# Side-chain swaps in a minibinder against a rhodanese domain-containing protein

The binder covered a surface of the target, a rhodanese domain-containing protein, made up of a helical face and neighbouring loops, with nonpolar residues on one side and charged residues on the other. All structures and binding outcomes here were computed predictions of the interface, not measurements.

Target sequence: MANQVQDLTPDEVAKGVAEGRYLLVDVREPNEVEAEAYPYGVVVPLSTFDPKAIPDPAGKEVVFACRSGKRSVTASLAAQAAGLPYDKHLAGGMLGWKAAGLPSKVGG

Starting minibinder, 85 residues: SNLFKRFSERPAGFSEKTVERLRRYVDRVFIEESYDEESEDPYEPQYVLVIYERRGRPGFVIVRVKPGMSRREIIEEIIKKLEAQ

Folding the sequences together gives this model.
């Protein structure tokens, strides 16, 4: 399973987004996103996961993300089952993102 | 491409009897359990992904596992979602 989903570090993802190479797709549930969000990308919750809800990446590579890096692997596997080449995820999720010193949007 | 060559055909965490039940709905099946070590119950999956093939067409369903949900209840939810496909 691990060989079918590529782990990307927070710094790799942040750089790739800044360079226009990655589209971050957060698969956490809405209440989690409302509490703390990634600074960019789109939200497609895993509980009702529909790969067709992911916007056309327009030449970017999709990178799945979640809280700890577990659900994002599940999302990648599901997308690949649907015939999409989305084999990348943010290792460590929001927890790893913050540990790397990257910004998040804290809401309420 | 052949989706099932990427995944083990042995369902994780589910008995042969359970797999046979699912094959009443689909031709081939693979089940992946997703755990969260920081959840209230790290020894039970939080999500169950079912990847299947039906009449040559690949598909998937995902079941969100609620606290206290039994393996039997998870299977019934999988079947319900497969019936809705």
């Amino acid at each position: 399973m691990a060989n079918q989903v590529q782990d990307l570090t927070p710094d790799e993802v942040a750089k790739g987004v800044a360079e226009g190479r990655y589209l971050l797709v957060d698969v956490r549930e809405p209440n989690e996103v409302e509490a703390e969000a990634y600074p960019y990308g789109v939200v497609v919750p895993l509980s009702t996961f529909d790969p067709k809800a992911i916007p056309d990446p327009a030449g970017k590579e999709v990178v799945f993300a979640c809280r700890s890096g577990k659900r994002s692997v599940t999302a990648s596997l599901a997308a690949q089952a649907a015939g999409l080449p989305y084999d990348k995820h943010l290792a460590g999720g929001m927890l790893g993102w913050k540990a790397a010193g990257l910004p998040s949007k804290v809401g309420g | 491409s052949n989706l099932f060559k990427r995944f083990s055909e042995r369902p994780a965490g589910f008995s042969e009897k359970t797999v046979e039940r699912l094959r009443r709905y689909v031709d081939r099946v693979f089940i992946e359990e997703s755990y969260d070590e920081e959840s209230e119950d790290p020894y039970e999956p939080q999500y169950v992904l079912v990847i299947y093939e039906r009449r040559g067409r690949p598909g998937f369903v995902i079941v969100r596992v609620k606290p206290g949900m039994s393996r039997r209840e998870i299977i019934e939810e999988i079947i319900k979602k497969l019936e809705a496909q």

Initially, binder strand residues Tyr47, Leu49, Ile51, Phe60 and Ile62 lay across a patch including target Leu46, Phe49, Leu77, Ala78 and Ala81, while binder Asp36 and Glu38 paired with target Arg67. Each mutant of the binder was made from, and compared with, the baseline, meaning the best design up to that point.

1. Changing phenylalanine 60 to isoleucine and isoleucine 62 to lysine was predicted to hurt binding severely. Phe60 had rested against target Phe49, Pro51, Ala78 and Ala82, and Ile62 against target Leu46 and Phe49. The mutant could not be placed reliably, perhaps because it both removed a ring from this nonpolar patch and introduced a charge.

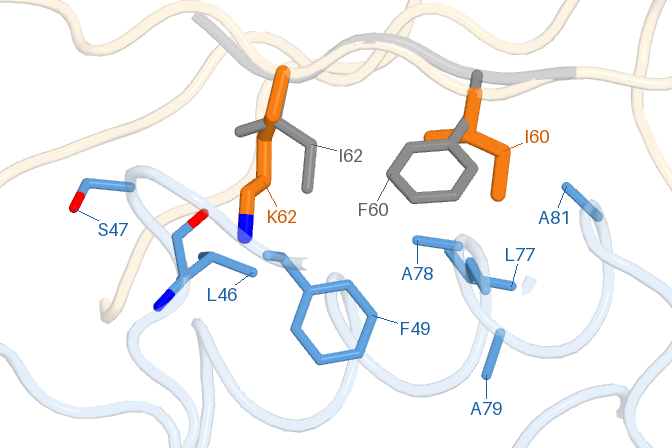
Phenylalanine 60 to isoleucine and isoleucine 62 to lysine are overlaid on the earlier pose near target Leu46, Phe49 and Ala78, with old side chains gray, new ones orange and target residues blue. These views use one predicted model apiece and draw its polar contacts as dashes; a bond that most other predictions lack is treated as absent in the text.

2. For the binder in complex with the target, swapping phenylalanine 30 to tryptophan, tyrosine 35 to glutamine and tyrosine 47 to isoleucine reduced predicted affinity. Tyr47 had hydrogen-bonded to target Glu29 and lain against Leu46, Ser47 and Arg71; Ile47 reached only target Leu46. The other swapped positions had little or no contact, making the lost ring at 47 the likeliest cause.

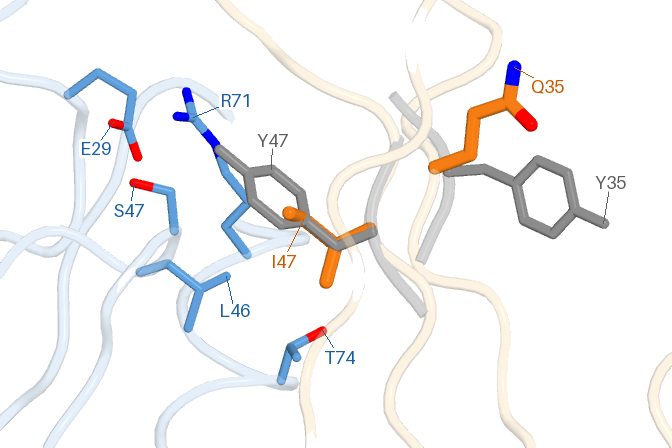
Tyrosine 47 to isoleucine and tyrosine 35 to glutamine are shown with target Glu29, Leu46 and Arg71.

3. Glutamate 38 to glutamine and leucine 49 to tryptophan, applied to this binder, yielded a much looser predicted complex. Glu38 had formed a salt bridge with target Arg67, and Leu49 had fitted against target Thr74, Leu77 and Ala78. No dependable bound structure emerged; the lost charge or crowding of the helix by tryptophan could have been responsible.

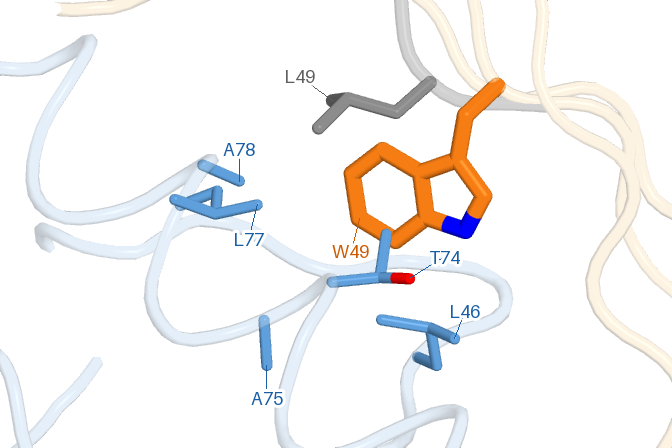
Leucine 49 to tryptophan is shown with target Thr74, Leu77 and Ala78.

4. Leucine 3 to phenylalanine, glutamate 32 to methionine and phenylalanine 60 to isoleucine greatly weakened modelled binding. Binder Leu3 had touched target Ala81, and binder Glu32 had grazed target Leu77. The mutant's placement was uncertain, as in the earlier mutant carrying Ile60, which cast suspicion on that swap without isolating it.

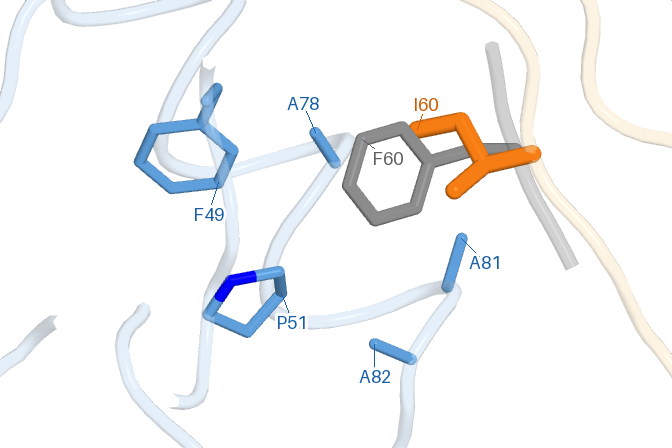
Phenylalanine 60 to isoleucine is shown with target Phe49, Pro51 and Ala78.

5. In the mutant with aspartate 36 to phenylalanine and phenylalanine 60 to aspartate, the predicted interaction was greatly weakened. The swaps removed a loop acid paired with target Arg67 and replaced the ring beside target Phe49 with a carboxylate, which is costly to bury. The mutant had no trustworthy bound arrangement in which to examine either effect.

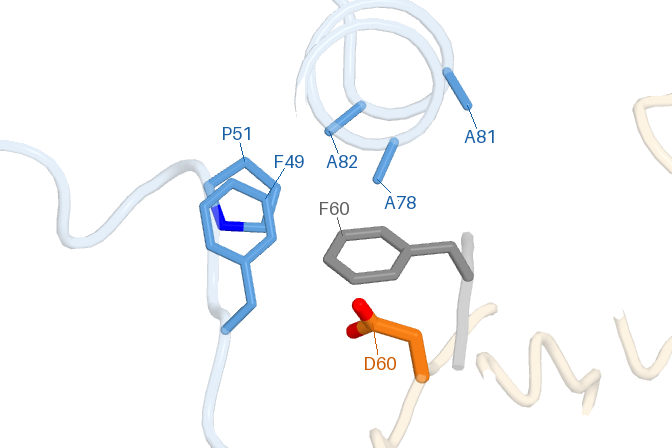
Phenylalanine 60 to aspartate is shown with target Phe49, Pro51 and Ala78.

6. Changing proline 58 to alanine and arginine 64 to lysine was about neutral for predicted binding, and the starting design remained the baseline. Either residue at 58 only brushed target Ala81. Lys64 stayed against target Glu29 and Ser47 but lacked arginine's salt bridge to the glutamate, suggesting that this bridge contributed little.

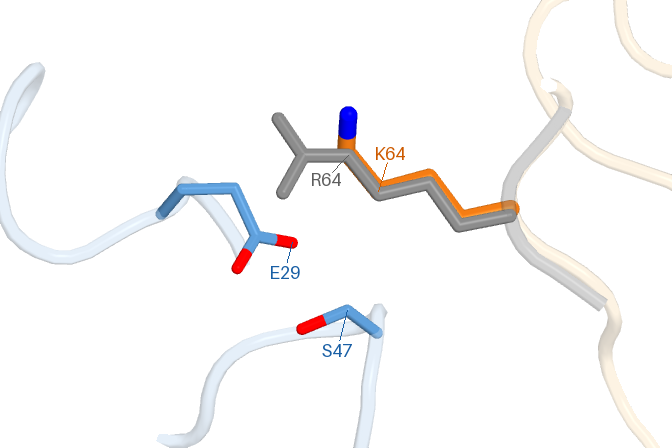
Arginine 64 to lysine is shown with target Glu29 and Ser47.

7. For the modelled complex, tyrosine 43 to asparagine with glutamate 44 to aspartate was an affinity-enhancing change, and both swaps entered the baseline. Neither loop position had held a steady contact before. Now Asn43 lay against target Arg67, while Asp44 formed a salt bridge with it and a hydrogen bond with target Ser68. Binder Asp41 also paired with that arginine as binder Glu38 let go. The shorter side chains apparently suited this basic patch.

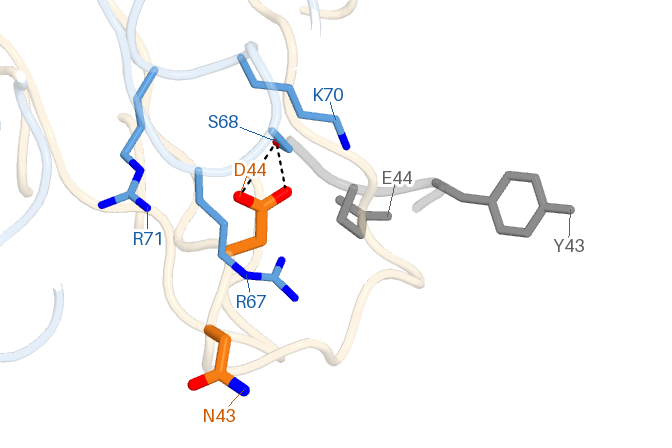
Glutamate 44 to aspartate and tyrosine 43 to asparagine are shown near target Arg67 and Ser68, with the old binder overlaid on the new pose.

8. Tyrosine 47 to isoleucine and leucine 49 to alanine, applied to the new baseline, yielded a binder predicted to be looser. Ile47 lost the ring's contact with target Arg71, and Ala49 merely grazed target Thr74 where leucine had covered target Leu77 and Ala78. The binder shifted, plausibly because the smaller side chains left the interface underfilled.

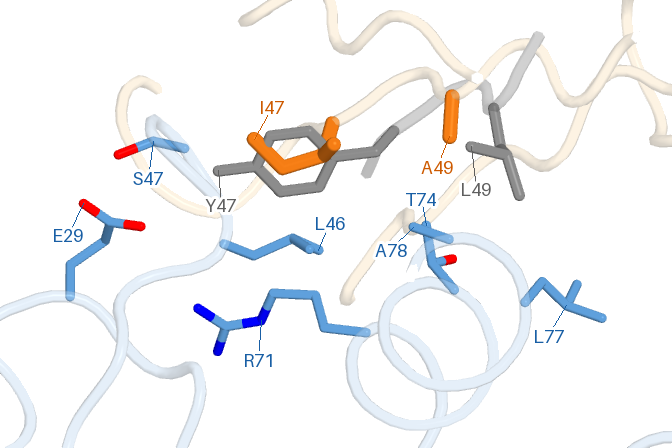
Tyrosine 47 to isoleucine and leucine 49 to alanine are shown with target Leu46, Arg71, Thr74 and Leu77.

9. Proline 45 to glutamine and tyrosine 47 to leucine sharply weakened computed binding. Both original rings had leaned on target Arg71. Gln45 made no lasting contact and Leu47 met only target Leu46, consistent with a need for ring surfaces along the arginine. Binder Asp44 also lost its hydrogen bond to target Ser68.

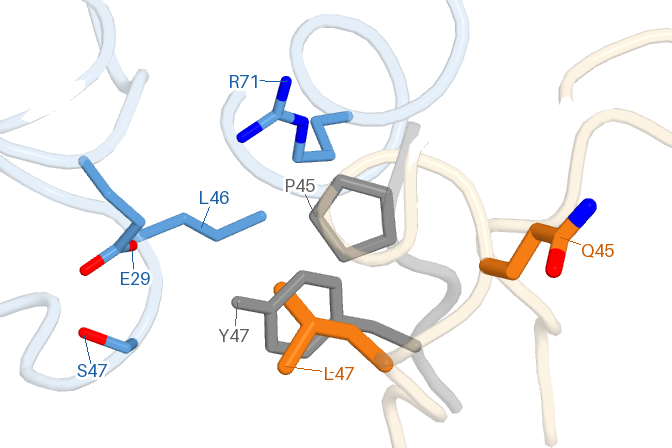
Tyrosine 47 to leucine and proline 45 to glutamine are shown with target Leu46 and Arg71.

10. In the mutant with aspartate 41 to glutamate, aspartate 44 to asparagine and isoleucine 51 to valine, the modelled interaction was weakened. Both loop positions lost their salt bridges to target Arg67, and position 44 its bond to target Ser68, whereas Val51 still touched target Ala81. Other binder acids formed new bridges without making up the loss, so the placement of charge probably mattered.

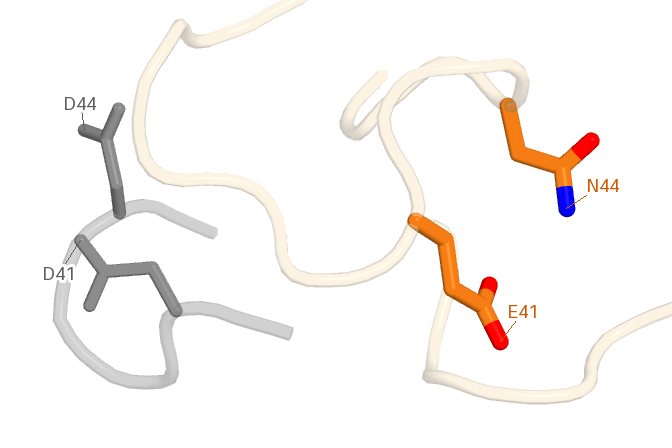
Aspartate 44 to asparagine and aspartate 41 to glutamate are shown with the old binder overlaid on the new pose and no target residue near enough to draw.

11. Changing proline 11 to threonine, valine 29 to leucine and glutamate 32 to histidine helped predicted binding greatly, and all three swaps were carried forward. Binder Glu32 had touched target Leu77; His32 covered target Thr74 as well, and its ring may have suited this helical face better than a carboxylate. Binder Ser39 gained a hydrogen bond to target Lys70. Positions 11 and 29 made no steady contact before or after, although indirect effects remained possible.

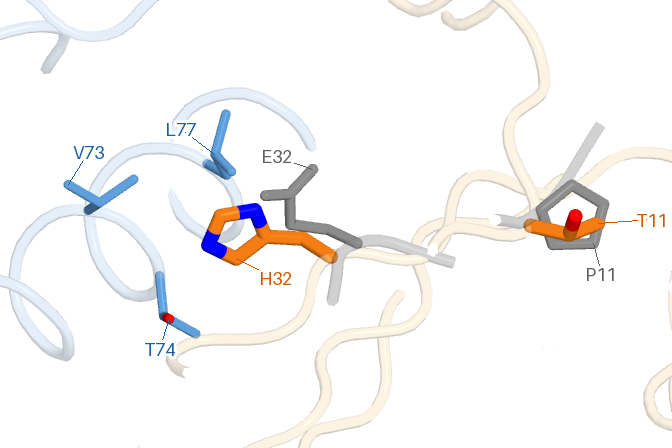
Glutamate 32 to histidine and proline 11 to threonine are shown with target Val73, Thr74 and Leu77.

12. For the bound minibinder, glutamate 40 to proline with tyrosine 47 to phenylalanine enhanced predicted affinity, and this mutant became the baseline. Phe47 kept tyrosine's contacts with target Leu46, Ser47 and Arg71, so the hydroxyl appeared dispensable. Position 40 still had no steady contact, but proline may have stiffened the loop. Elsewhere, binder His32 gained a hydrogen bond to target Thr74, and binder Ser34 met target Arg71. Neither swap could be credited alone.

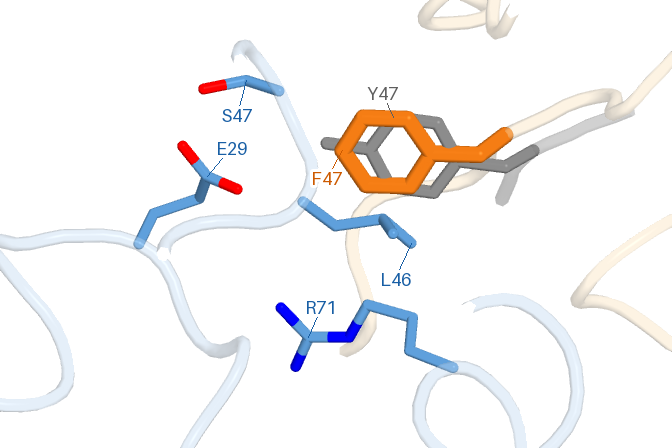
Tyrosine 47 to phenylalanine is shown with target Glu29, Leu46, Ser47 and Arg71.

13. Phenylalanine 47 to asparagine and phenylalanine 60 to tyrosine, applied together, yielded a looser modelled complex. Asn47 retained only target Leu46. Tyr60 hydrogen-bonded to the backbone of target Phe49 but no longer packed against that residue or target Pro51. The new bond seemingly did not repay the lost ring contacts.

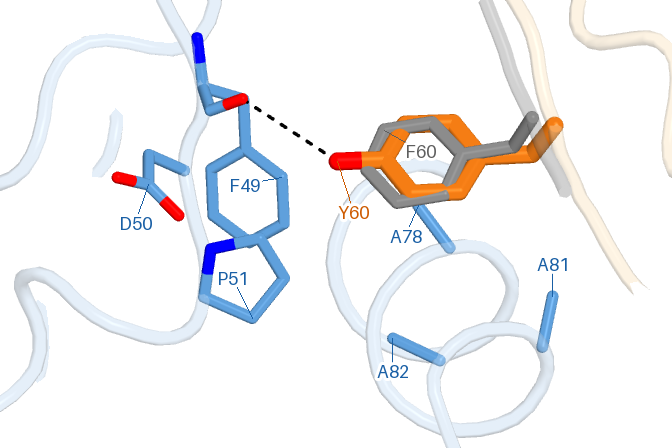
Phenylalanine 60 to tyrosine is shown with target Phe49, Pro51, Ala78 and Ala81.

14. Alanine 12 to glycine and glutamate 37 to proline left predicted binding essentially unchanged and were not retained. Neither loop position engaged the target steadily, before or after, which probably explained their tolerance.

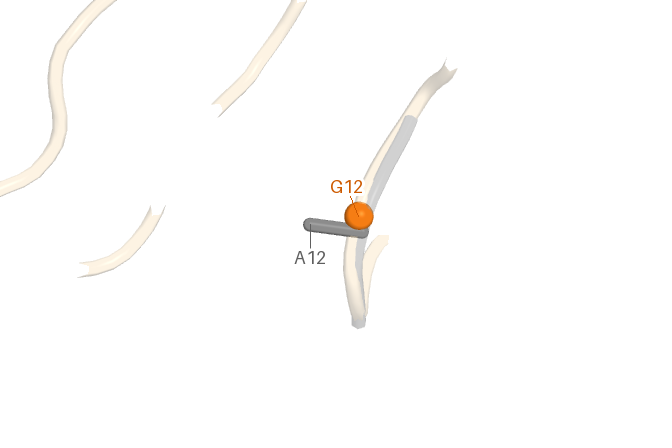
Alanine 12 to glycine is shown with no target residue near enough to draw.

15. In the mutant with histidine 32 to glutamate, asparagine 43 to tyrosine and aspartate 44 to glutamate, the computed interaction was severely weakened. All three swaps restored starting residues. Binder Glu32 kept the hydrogen bond to target Thr74 but lost histidine's packing against target Val73 and Thr74. Tyr43 and Glu44 gave up their predecessors' hold on target Arg67, Ser68 and Arg71, suggesting again that charge alone was insufficient at position 44.

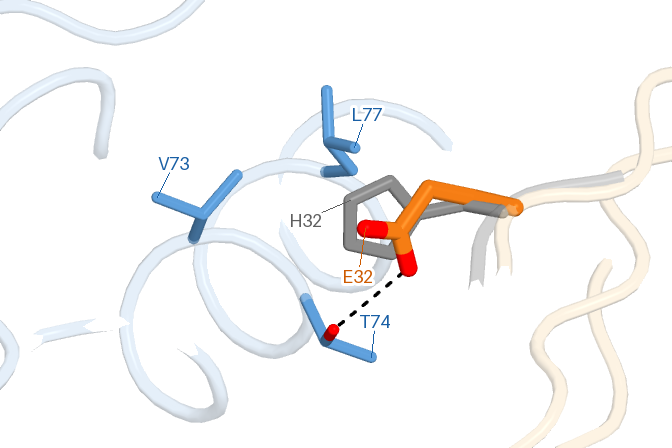
Histidine 32 to glutamate is shown with target Val73, Thr74 and Leu77.

16. Changing leucine 3 to phenylalanine and leucine 49 to histidine was predicted to hurt binding badly. Phe3 still touched target Ala81, and His49 still met target Thr74, Leu77 and Ala78, although binder Phe60 lost contact with target Phe49. The contacts did not explain so large a drop; partial burial of a polar ring at binder position 49 was one possibility.

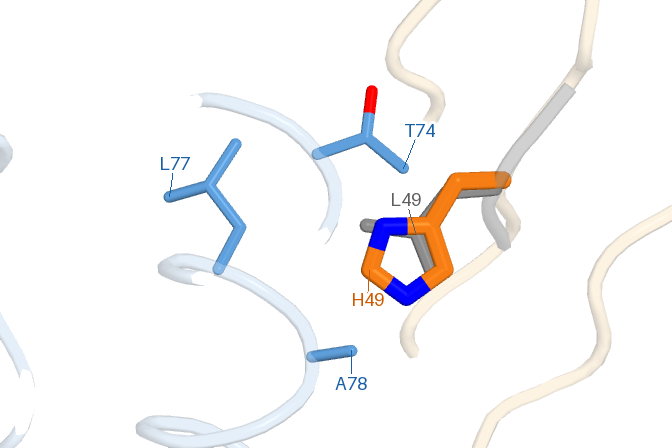
Leucine 49 to histidine is shown with target Thr74, Leu77 and Ala78.

The best design overall was mutant 12, predicted to bind far better than the start. It carried Thr11, Leu29, His32, Pro40, Asn43, Asp44 and Phe47.

Final sequence: SNLFKRFSERTAGFSEKTVERLRRYVDRLFIHESYDEESPDPNDPQFVLVIYERRGRPGFVIVRVKPGMSRREIIEEIIKKLEAQ

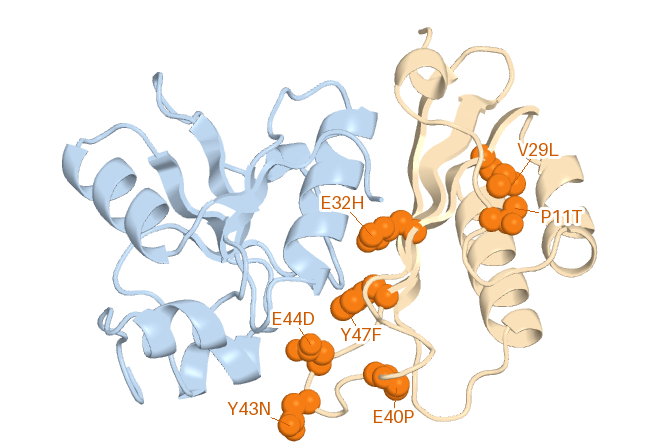
The whole final complex is shown with the target pale blue, the binder pale orange and side chains differing from the start as orange spheres.

Although swaps were always made in groups, the predictions favored a recognizable interface. Its nonpolar part had phenylalanine at binder position 47 against target Leu46, Ser47 and Arg71, leucine at 49 against the target helix, and phenylalanine at 60 against target Phe49, Pro51 and Ala78, flanked by binder Ile51 and Ile62. Beside these, the predictions favored histidine at binder position 32 over target Val73, Thr74 and Leu77, and a binder loop presenting Asp41, Asn43, Asp44 and Pro45 to target Arg67, Ser68 and Arg71. They disfavored designs with a nonaromatic residue at binder position 47, a much smaller, bulkier or polar residue at 49, an aliphatic or more polar residue at 60, a charge at 62, or lengthened or neutralized loop aspartates.